The binder covers a surface of a DUF2969 domain-containing protein from Lactococcus where an exposed strand edge lies beside a helix. The strand offers backbone hydrogen bonds, and the helix presents hydrophobic side chains among charged ones.

Target sequence, which may be one domain of the protein: MSKKKETEIQISDSKDGVILTVGKKKVAEIKNITDETTSEETFEVLVNGKYIKTMKNYPEALEEAIKTYNLAL

Starting minibinder, 87 residues: MIKIIINLNGITQTAVIDEGKPETEENAEEIIKIIEELAEKKGNEEIKEAGEKFKEALEKYQRGELSPFDFALQQIVIIALIAKYLN

Here is the predicted structure of the unmutated complex.
């Protein structure tokens, strides 16, 4: 009973950006998207396979992914 | 408690979000030094802006305007950014 709710999230590289994994399940994904018209890079955040929002920089995308996953627990 | 394992660019780092008093205020100042040096070395405005945001978060935390959880989250975010761009 001394083992409290300890959630271990692994942040690692993927082909299209960064993934968050708990155990062997991908629970969130940050995709680096380049707009072919403007050449602007944005970061698409998915949590539990569901699109959440698009951010303009990696730190905000990562923060959003972690916060959204933590709220879903 | 949330334990974060960062595996980016072949770099492995572990950080913990603890709901208690943050023990890393001293580490926060070292983190700021590291991120500022990294931003200059890489010439990367996104890294620079992230450092400025982290400094603001630290100031808010010191004033009691940011929760320990939210500050620990900002520390994790900045450490992951450093790991991503260190090489």
């Amino acid at each position: 009973m001394s083992k409290k709710k300890e959630t271990e999230i692994q942040i690692s590289d993927s082909k299209d950006g960064v993934i968050l994994t708990v155990g062997k399940k991908k629970v969130a994904e940050i995709k680096n998207i380049t707009d072919e018209t403007t050449s602007e890079e944005t970061f698409e955040v998915l949590v539990n396979g569901k699109y959440i929002k698009t951010m303009k920089n990696y730190p905000e995308a990562l923060e959003e992914a972690i916060k959204t996953y933590n709220l879903a627990l | 408690m949330i334990k974060i394992i960062i595996n980016l660019n072949g770099i492995t780092q572990t950080a913990v979000i603890d709901e208690g008093k943050p023990e890393t205020e001293e580490n926060a100042e070292e983190i700021i030094k590291i991120i500022e040096e990294l931003a200059e070395k890489k010439g990367n405005e996104e890294i620079k802006e992230a450092g400025e945001k982290f400094k603001e978060a630290l100031e808010k935390y010191q004033r009691g305007e940011l929760s320990p959880f939210d500050f620990a989250l900002q520390q994790i975010v900045i450490i992951a950014l450093i790991a991503k761009y260190l090489n």

Strand 1 of the starting binder pairs with the target backbone at K5, T7, I9 and I11, while its helix 3 lies along the target helix from Y58 to K67. All structures and outcomes here are inferred from computer predictions, not measured. Each round mutates the current lead, the best design so far, and is compared with it. Mutations always refer to binder residues.

## Round 1

Together, K3->R, I6->F, L81->F and K84->I probably impair predicted binding. In the starting design, binder K3 pairs with the target strand, I6 grazes target I11, and L81 and K84 both rest on target Y58. The variant cannot be placed on the target with confidence, so its contacts are unknown and no single mutation can be blamed. The starting design remains the lead.

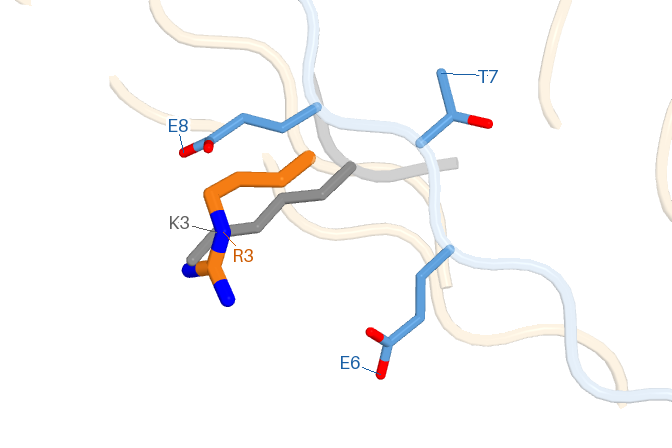
K3->R beside target E6, T7 and E8, with the old side chain in gray, the new one in orange and target residues in blue. Each close-up shows one of several predicted models, with close polar atoms joined by dashes; some don't hold up in repeat predictions, and the text doesn't count them.

## Round 2

Consider I2->M with A50->L, a pair that tends to leave modelled binding alone. On strand 1, methionine meets target I9 and N70 just as isoleucine does. On helix 2, leucine turns a glancing contact with target P59 into closer packing, with no evident benefit. Neither mutation is kept.

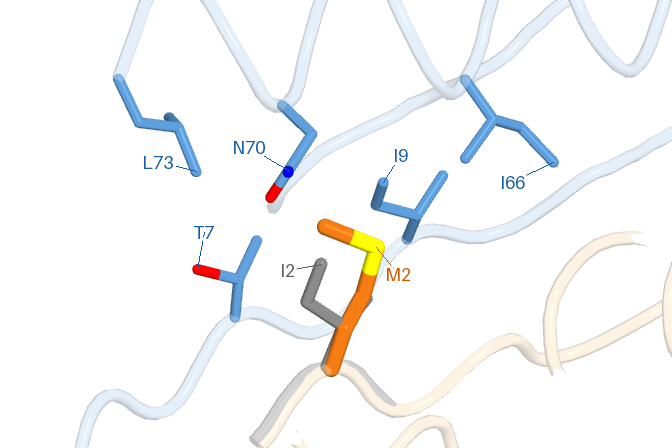
I2->M among target T7, I9, I66 and N70.

## Round 3

The model suggests that F69->R and K84->M, both in helix 3, leave affinity about where it was. Arginine forms a hydrogen bond to target N70, which phenylalanine only brushes, and methionine keeps the contact with target Y58 while adding L62. Other contacts shift both ways: binder V77 gains target I66, for example, while binder I4 loses target I11. Gains and losses may cancel, and the lead is unchanged.

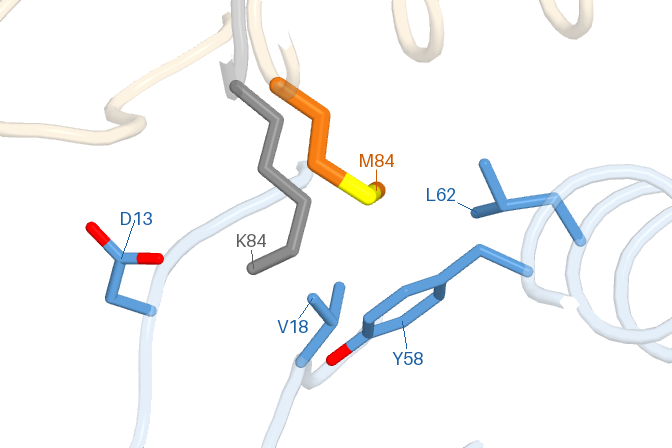
K84->M with target D13, V18, Y58 and L62.

## Round 4

K3->H and I5->Y probably make no difference to predicted binding. Both strand 1 positions keep their backbone hydrogen bonds. Histidine adds a hydrogen bond to target E6, and tyrosine lies across target E8 and Q10 as isoleucine does. Strand pairing relies on main-chain atoms, which may explain why such different side chains are tolerated. The pair is not carried forward.

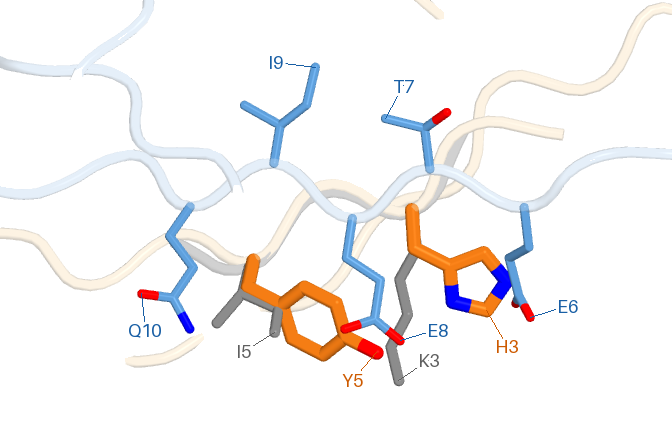
I5->Y and K3->H along target residues E6 to Q10.

## Round 5

Consider F71->I, which is predicted to leave binding much as it is. Although this position belongs to helix 3, neither the aromatic ring nor its smaller, branched replacement makes a lasting contact with the target. The starting design is still the current lead.

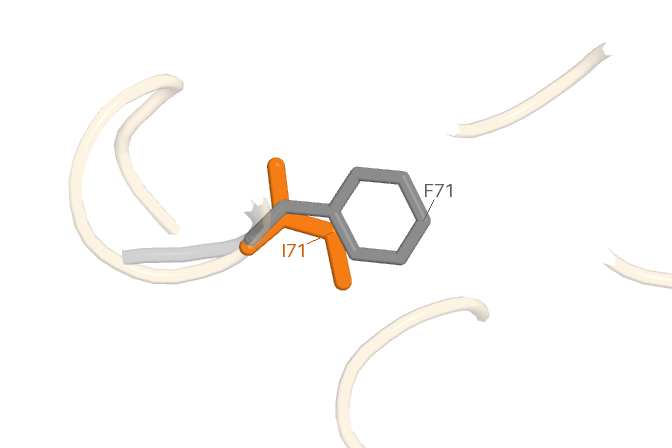
F71->I, with no target residue near enough to be drawn.

## Round 6

The model suggests that K3->M, L8->R, A50->Y and L73->E leave affinity lower than before. In the lead, binder L8 lies against target I11, S12 and D13, and binder L73 against target E63, I66 and K67. Replacing both leucines with charged residues could spoil that packing, and the glutamate might repel target E63. No reliable complex emerges to check either idea, and the set is dropped.

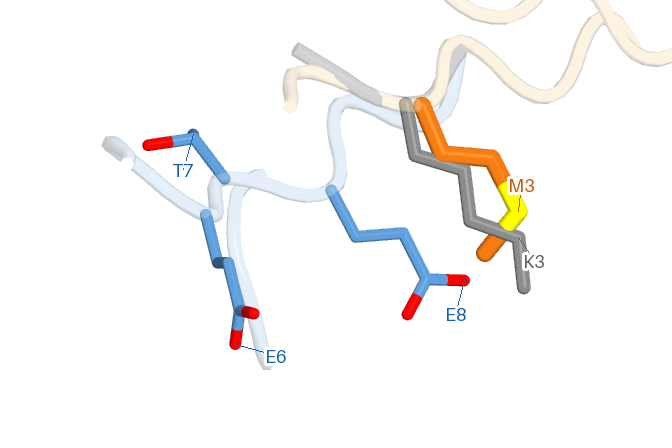
K3->M next to target E6, T7 and E8.

## Round 7

I5->S with I6->V probably has no net effect on computed binding. Serine preserves the strand pairing and the contact with target Q10, and exchanges packing against target E8 for a hydrogen bond. Valine, like isoleucine, only skims target I11. Binder I2 loses its contact with target I9. Position 5 appears to accept a small polar residue as well as a large one, but the lead stays the same.

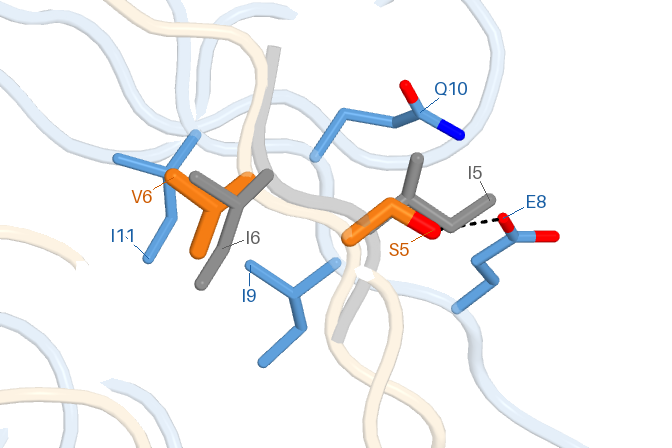
I5->S and I6->V opposite target E8, I9, Q10 and I11.

## Round 8

Consider Q74->I, I76->R, V77->L and L81->E, which together tend to worsen modelled binding. These helix 3 mutations remove the amide that hydrogen-bonds to target E63, enlarge the residue facing target P59, L62 and E63, and put charges near target I66 and Y58. Any of these could be costly, but the variant's placement is too uncertain to tell which. None is retained.

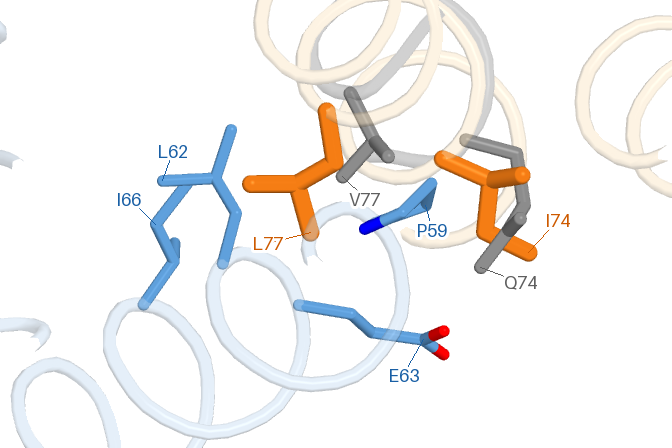
V77->L and Q74->I laid onto the earlier design's pose, with target P59, L62, E63 and I66.

## Round 9

The model suggests that I2->M and I76->V leave affinity higher than before. Methionine again keeps the contacts with target I9 and N70. In helix 3, valine lightly touches target I11 and I66, where isoleucine grazes only I66. These small differences do not explain the gain. I2->M also appears in the neutral pair of round 2, but neither mutation is tested alone. Both enter the current lead.

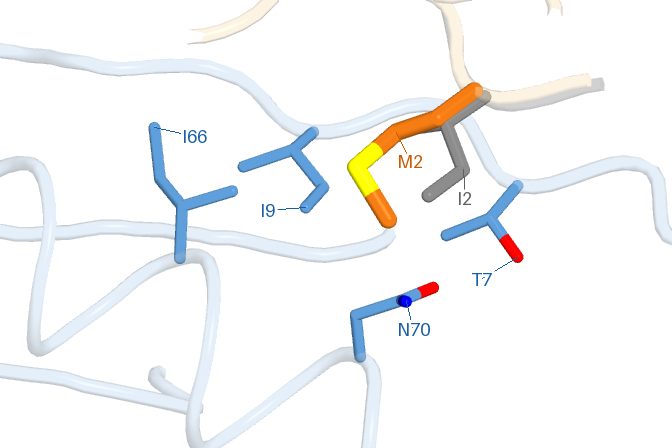
I2->M beside target T7, I9, I66 and N70.

## Round 10

V77->G probably improves predicted binding, and by a large margin. Valine in helix 3 presses against target P59, L62 and E63, whereas glycine, with no side chain, hardly reaches them. New contacts appear elsewhere: binder I4 meets target I66, binder L8 meets target V18, and binder K84 forms a salt bridge with target E41. In exchange, binder I4 loses target I9, and binder Q74 loses its hydrogen bond to target E63.

Glycine usually destabilizes a helix, yet this mutation is made alone and so accounts for the gain. A plausible reading is that valine acts as a spacer, and that removing it lets the binder settle into a better overall fit. G77 is carried forward.

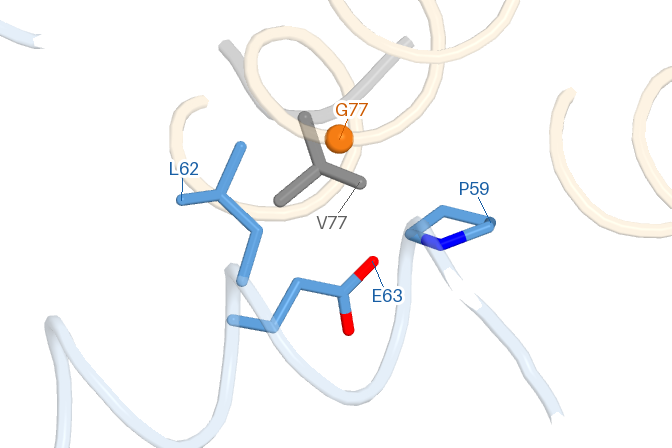
V77->G facing target P59, L62 and E63.

## Round 11

Consider I5->L, I6->H, N7->Q and K53->F, which as a group are expected to weaken binding greatly. In the lead, binder I5 and N7 pair with the target strand, and K53 in helix 2 forms a salt bridge with target E60. Phenylalanine cannot keep that bridge, and three consecutive substitutions may disturb strand 1. Without a dependable model of the complex, the cause stays open. The lead is unchanged.

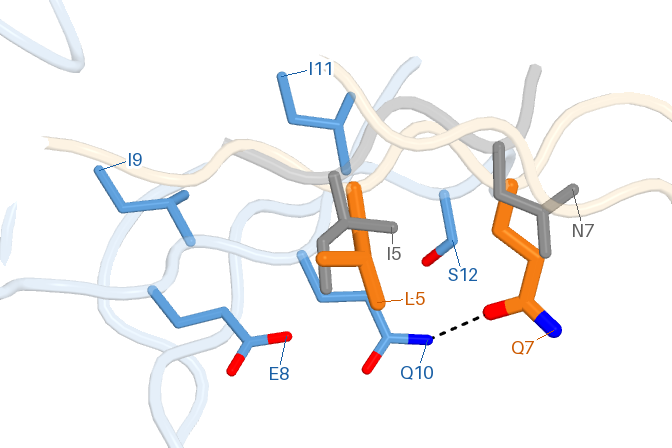
I5->L and N7->Q along target residues E8 to S12.

## Round 12

The model suggests that K53->R leaves affinity essentially where it was. Arginine preserves the salt bridge to target E60, packs against that residue and also bridges to target E63, while binder K84 loses contact with target F43. Either positive side chain seems to suit this acidic patch, and the lead keeps lysine.

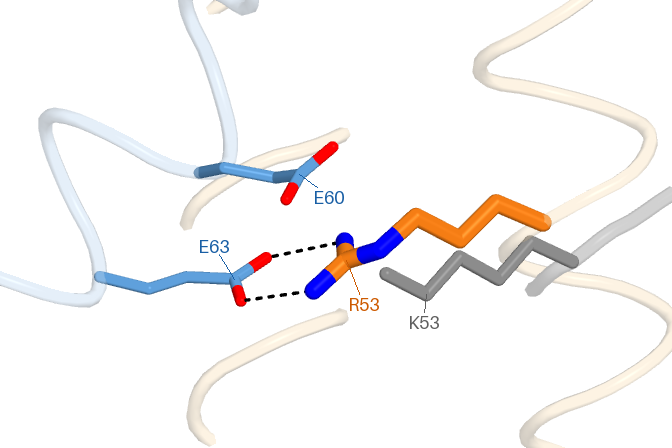
K53->R with target E60 and E63.

## Round 13

M1->S and L73->N probably improve computed binding. Serine gives up methionine's packing against target E6 but holds the backbone hydrogen bonds to target K5 and T7. At position 73, leucine's contacts with target I66 and K67 give way to asparagine's with E63 and I66, including a hydrogen bond to the E63 backbone. Binder F69 now reaches target K67. The added hydrogen bond may help, although the two mutations cannot be credited separately. Both join the lead.

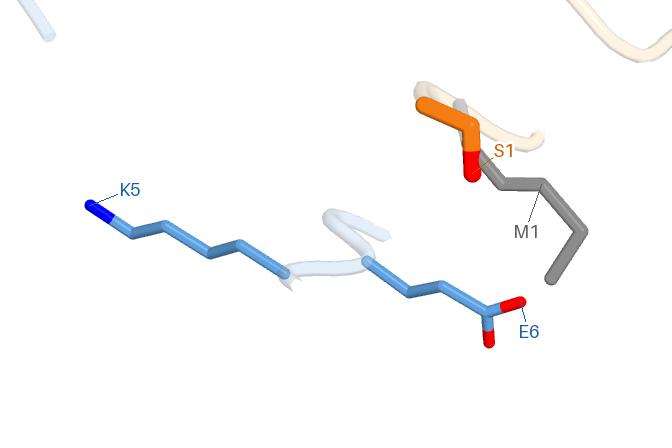
M1->S beside target K5 and E6.

## Round 14

Consider E56->K with N73->L, a pair that tends to leave predicted binding unchanged. Position 56 in helix 2 has no persistent target contact with either charge. Leucine gives up the hydrogen bond to target E63 and regains target K67, which binder F69 loses, and binder S1 loses its pairing with target K5. This outcome argues against asparagine being essential, but the lead retains E56 and N73.

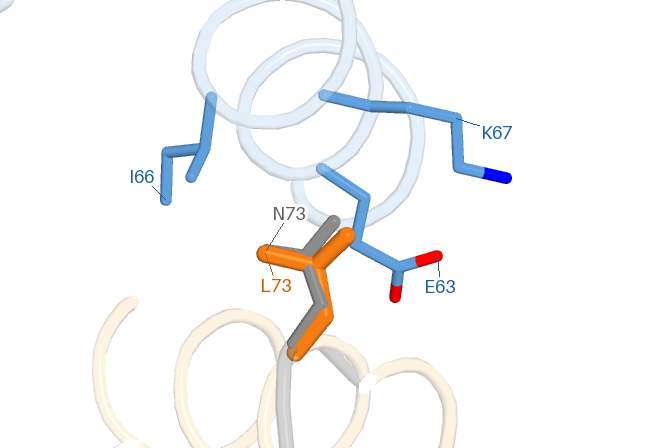
N73->L against target E63, I66 and K67.

## Round 15

The model suggests that E19->D, N27->R, G77->A and A83->M leave affinity far lower than before. Of these positions, only 77 contacts the target in the lead, lightly touching P59, L62 and E63. Even a methyl group might obstruct the fit there. However, the variant has no trustworthy bound structure, and the other mutations could affect the binder's own fold. All are discarded.

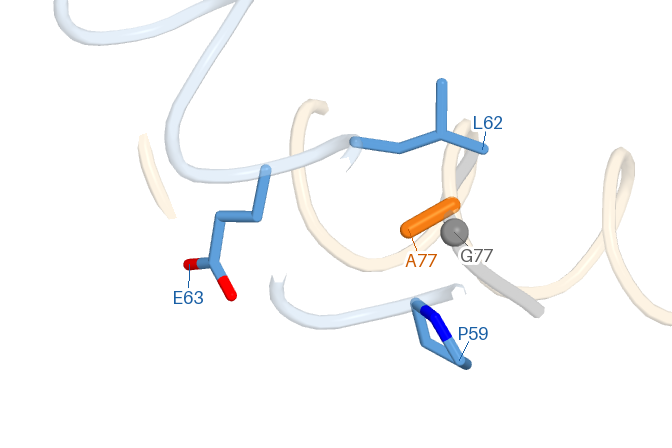
G77->A opposite target P59, L62 and E63.

## Round 16

L8->V and N73->Y probably impair modelled binding severely. At the end of strand 1, leucine spans target I11, S12, D13 and V18, but the shorter valine reaches only I11. Tyrosine lies against target E63, I66 and K67 without asparagine's hydrogen bond. Binder F69 also loses target K67 and N70, and binder E46 comes close to the like-charged target E41. Lost packing at position 8 and added bulk at 73 may both contribute. The lead stands.

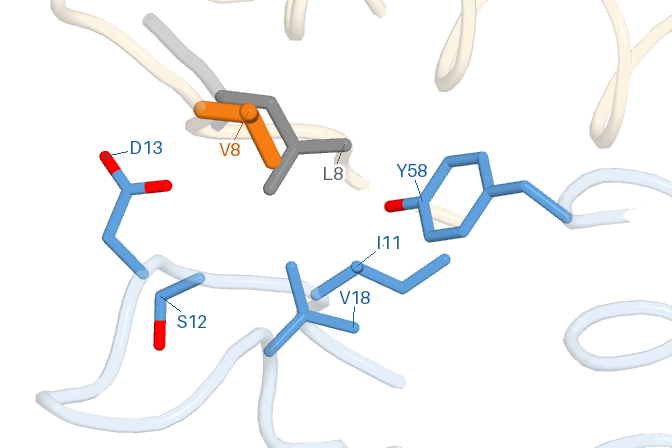
L8->V with target I11, S12, D13, V18 and Y58.

## Round 17

Consider L8->K and I17->L, which together are predicted to worsen binding sharply. Lysine forms a salt bridge with target D13 but abandons target I11, S12 and V18. The hydrogen bond from binder N9 to target D13 and the bridge from binder K84 to target E41 also disappear. Position 17 in strand 2 only brushes target I66 before and after, so the likelier explanation is that a charge pair cannot replace leucine's hydrophobic packing. Neither mutation is kept.

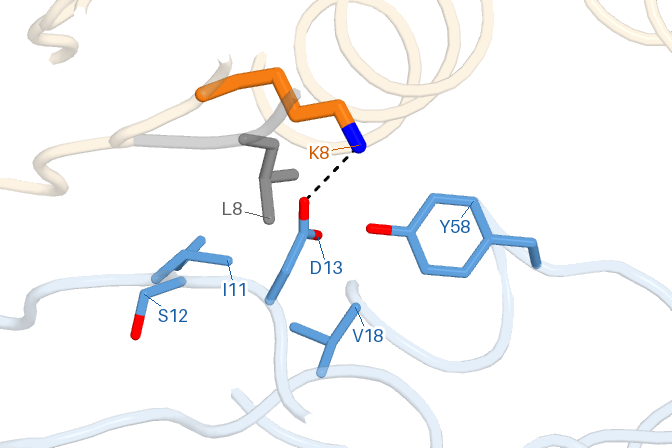
L8->K among target I11, S12, D13, V18 and Y58.

## Round 18

The model suggests that M2->I, K53->S, N73->I and G77->I leave affinity much lower than before. Position 2 keeps its contacts, but serine loses the salt bridge to target E60, and binder I73 touches only target K67. Isoleucine at 77 puts bulk back against target P59 and E63. Binder L8 loses target V18 and binder Q74 regains its hydrogen bond to target E63, partly reversing round 10. This fits the spacer interpretation without isolating it. A new salt bridge from binder K3 to target E8 apparently does not compensate, and the set is dropped.

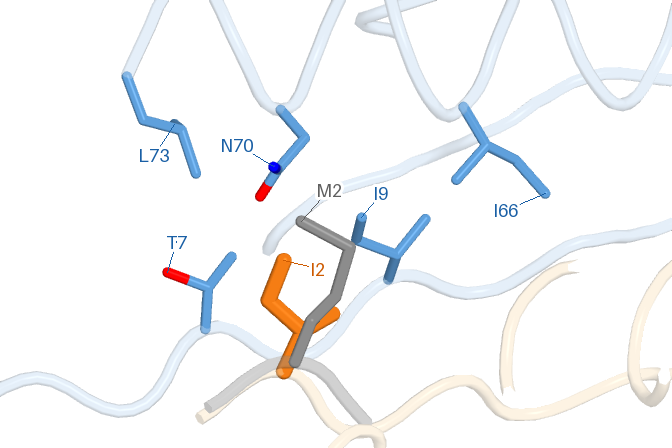
M2->I near target T7, I9, I66 and N70.

## Round 19

Together, A15->I, V16->I, G20->D and N73->L probably improve predicted binding. Positions 15 and 16 in strand 2 make no sustained target contact before or after. Aspartate at loop position 20 forms a salt bridge with target K4, where glycine has no regular partner. Leucine trades asparagine's contacts with target E63 for K67 while keeping I66. Binder F69 loses target K67, and binder K84 recovers target F43. The new bridge is a plausible contributor, as is isoleucine's preference for strands, but neither is isolated. All four mutations are kept.

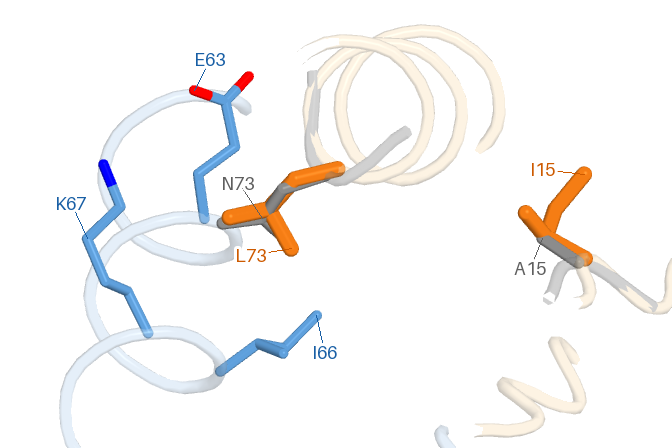
N73->L and A15->I, shown with target E63, I66 and K67.

## The final design

The lead after round 19 is the best design overall, with predicted binding far better than at the start. It carries M1->S, I2->M, A15->I, V16->I, G20->D, I76->V and V77->G, and its interface is modelled with confidence.

Final sequence: SMKIIINLNGITQTIIIDEDKPETEENAEEIIKIIEELAEKKGNEEIKEAGEKFKEALEKYQRGELSPFDFALQQVGIIALIAKYLN

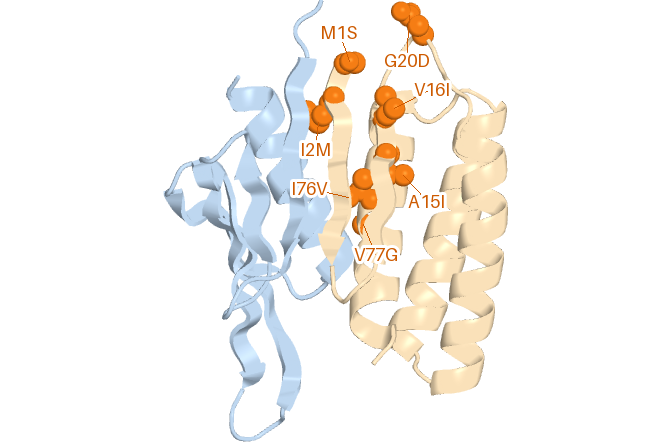
The whole final complex, with the target in pale blue, the binder in pale orange and side chains that differ from the start as orange spheres.

## What the target wants from a binder

The predictions favor a strand whose positions 1, 3, 5 and 7 pair with the backbone of target K5, T7, I9 and I11. Side chains at 1, 3 and 5 can vary considerably. The intervening residues supply hydrophobic packing: binder M2 on target I9, binder I4 on target I9, I11 and I66, and binder L8 on target I11 and V18. Leucine is the favored residue at 8.

Along the target helix, the clearest preference is for glycine at binder position 77, surrounded by nonpolar residues. Binder L73 meets target I66 and K67, while binder V76, A80 and L81 meet target L62, Y58 and P59, respectively. Asparagine also serves at 73. Complementary charges complete the interface, with binder lysine or arginine at 53 facing target E60, binder K84 facing target E41, binder D70 facing target K67, and binder D18 and D20 facing target K4.

The predictions disfavor a side chain at 77, a shorter or charged residue at 8, glutamate at 73 or 81, and loss of the positive charge at 53. Apart from the direct comparison of valine with glycine at 77, these cautions rest on combined mutations and are less certain.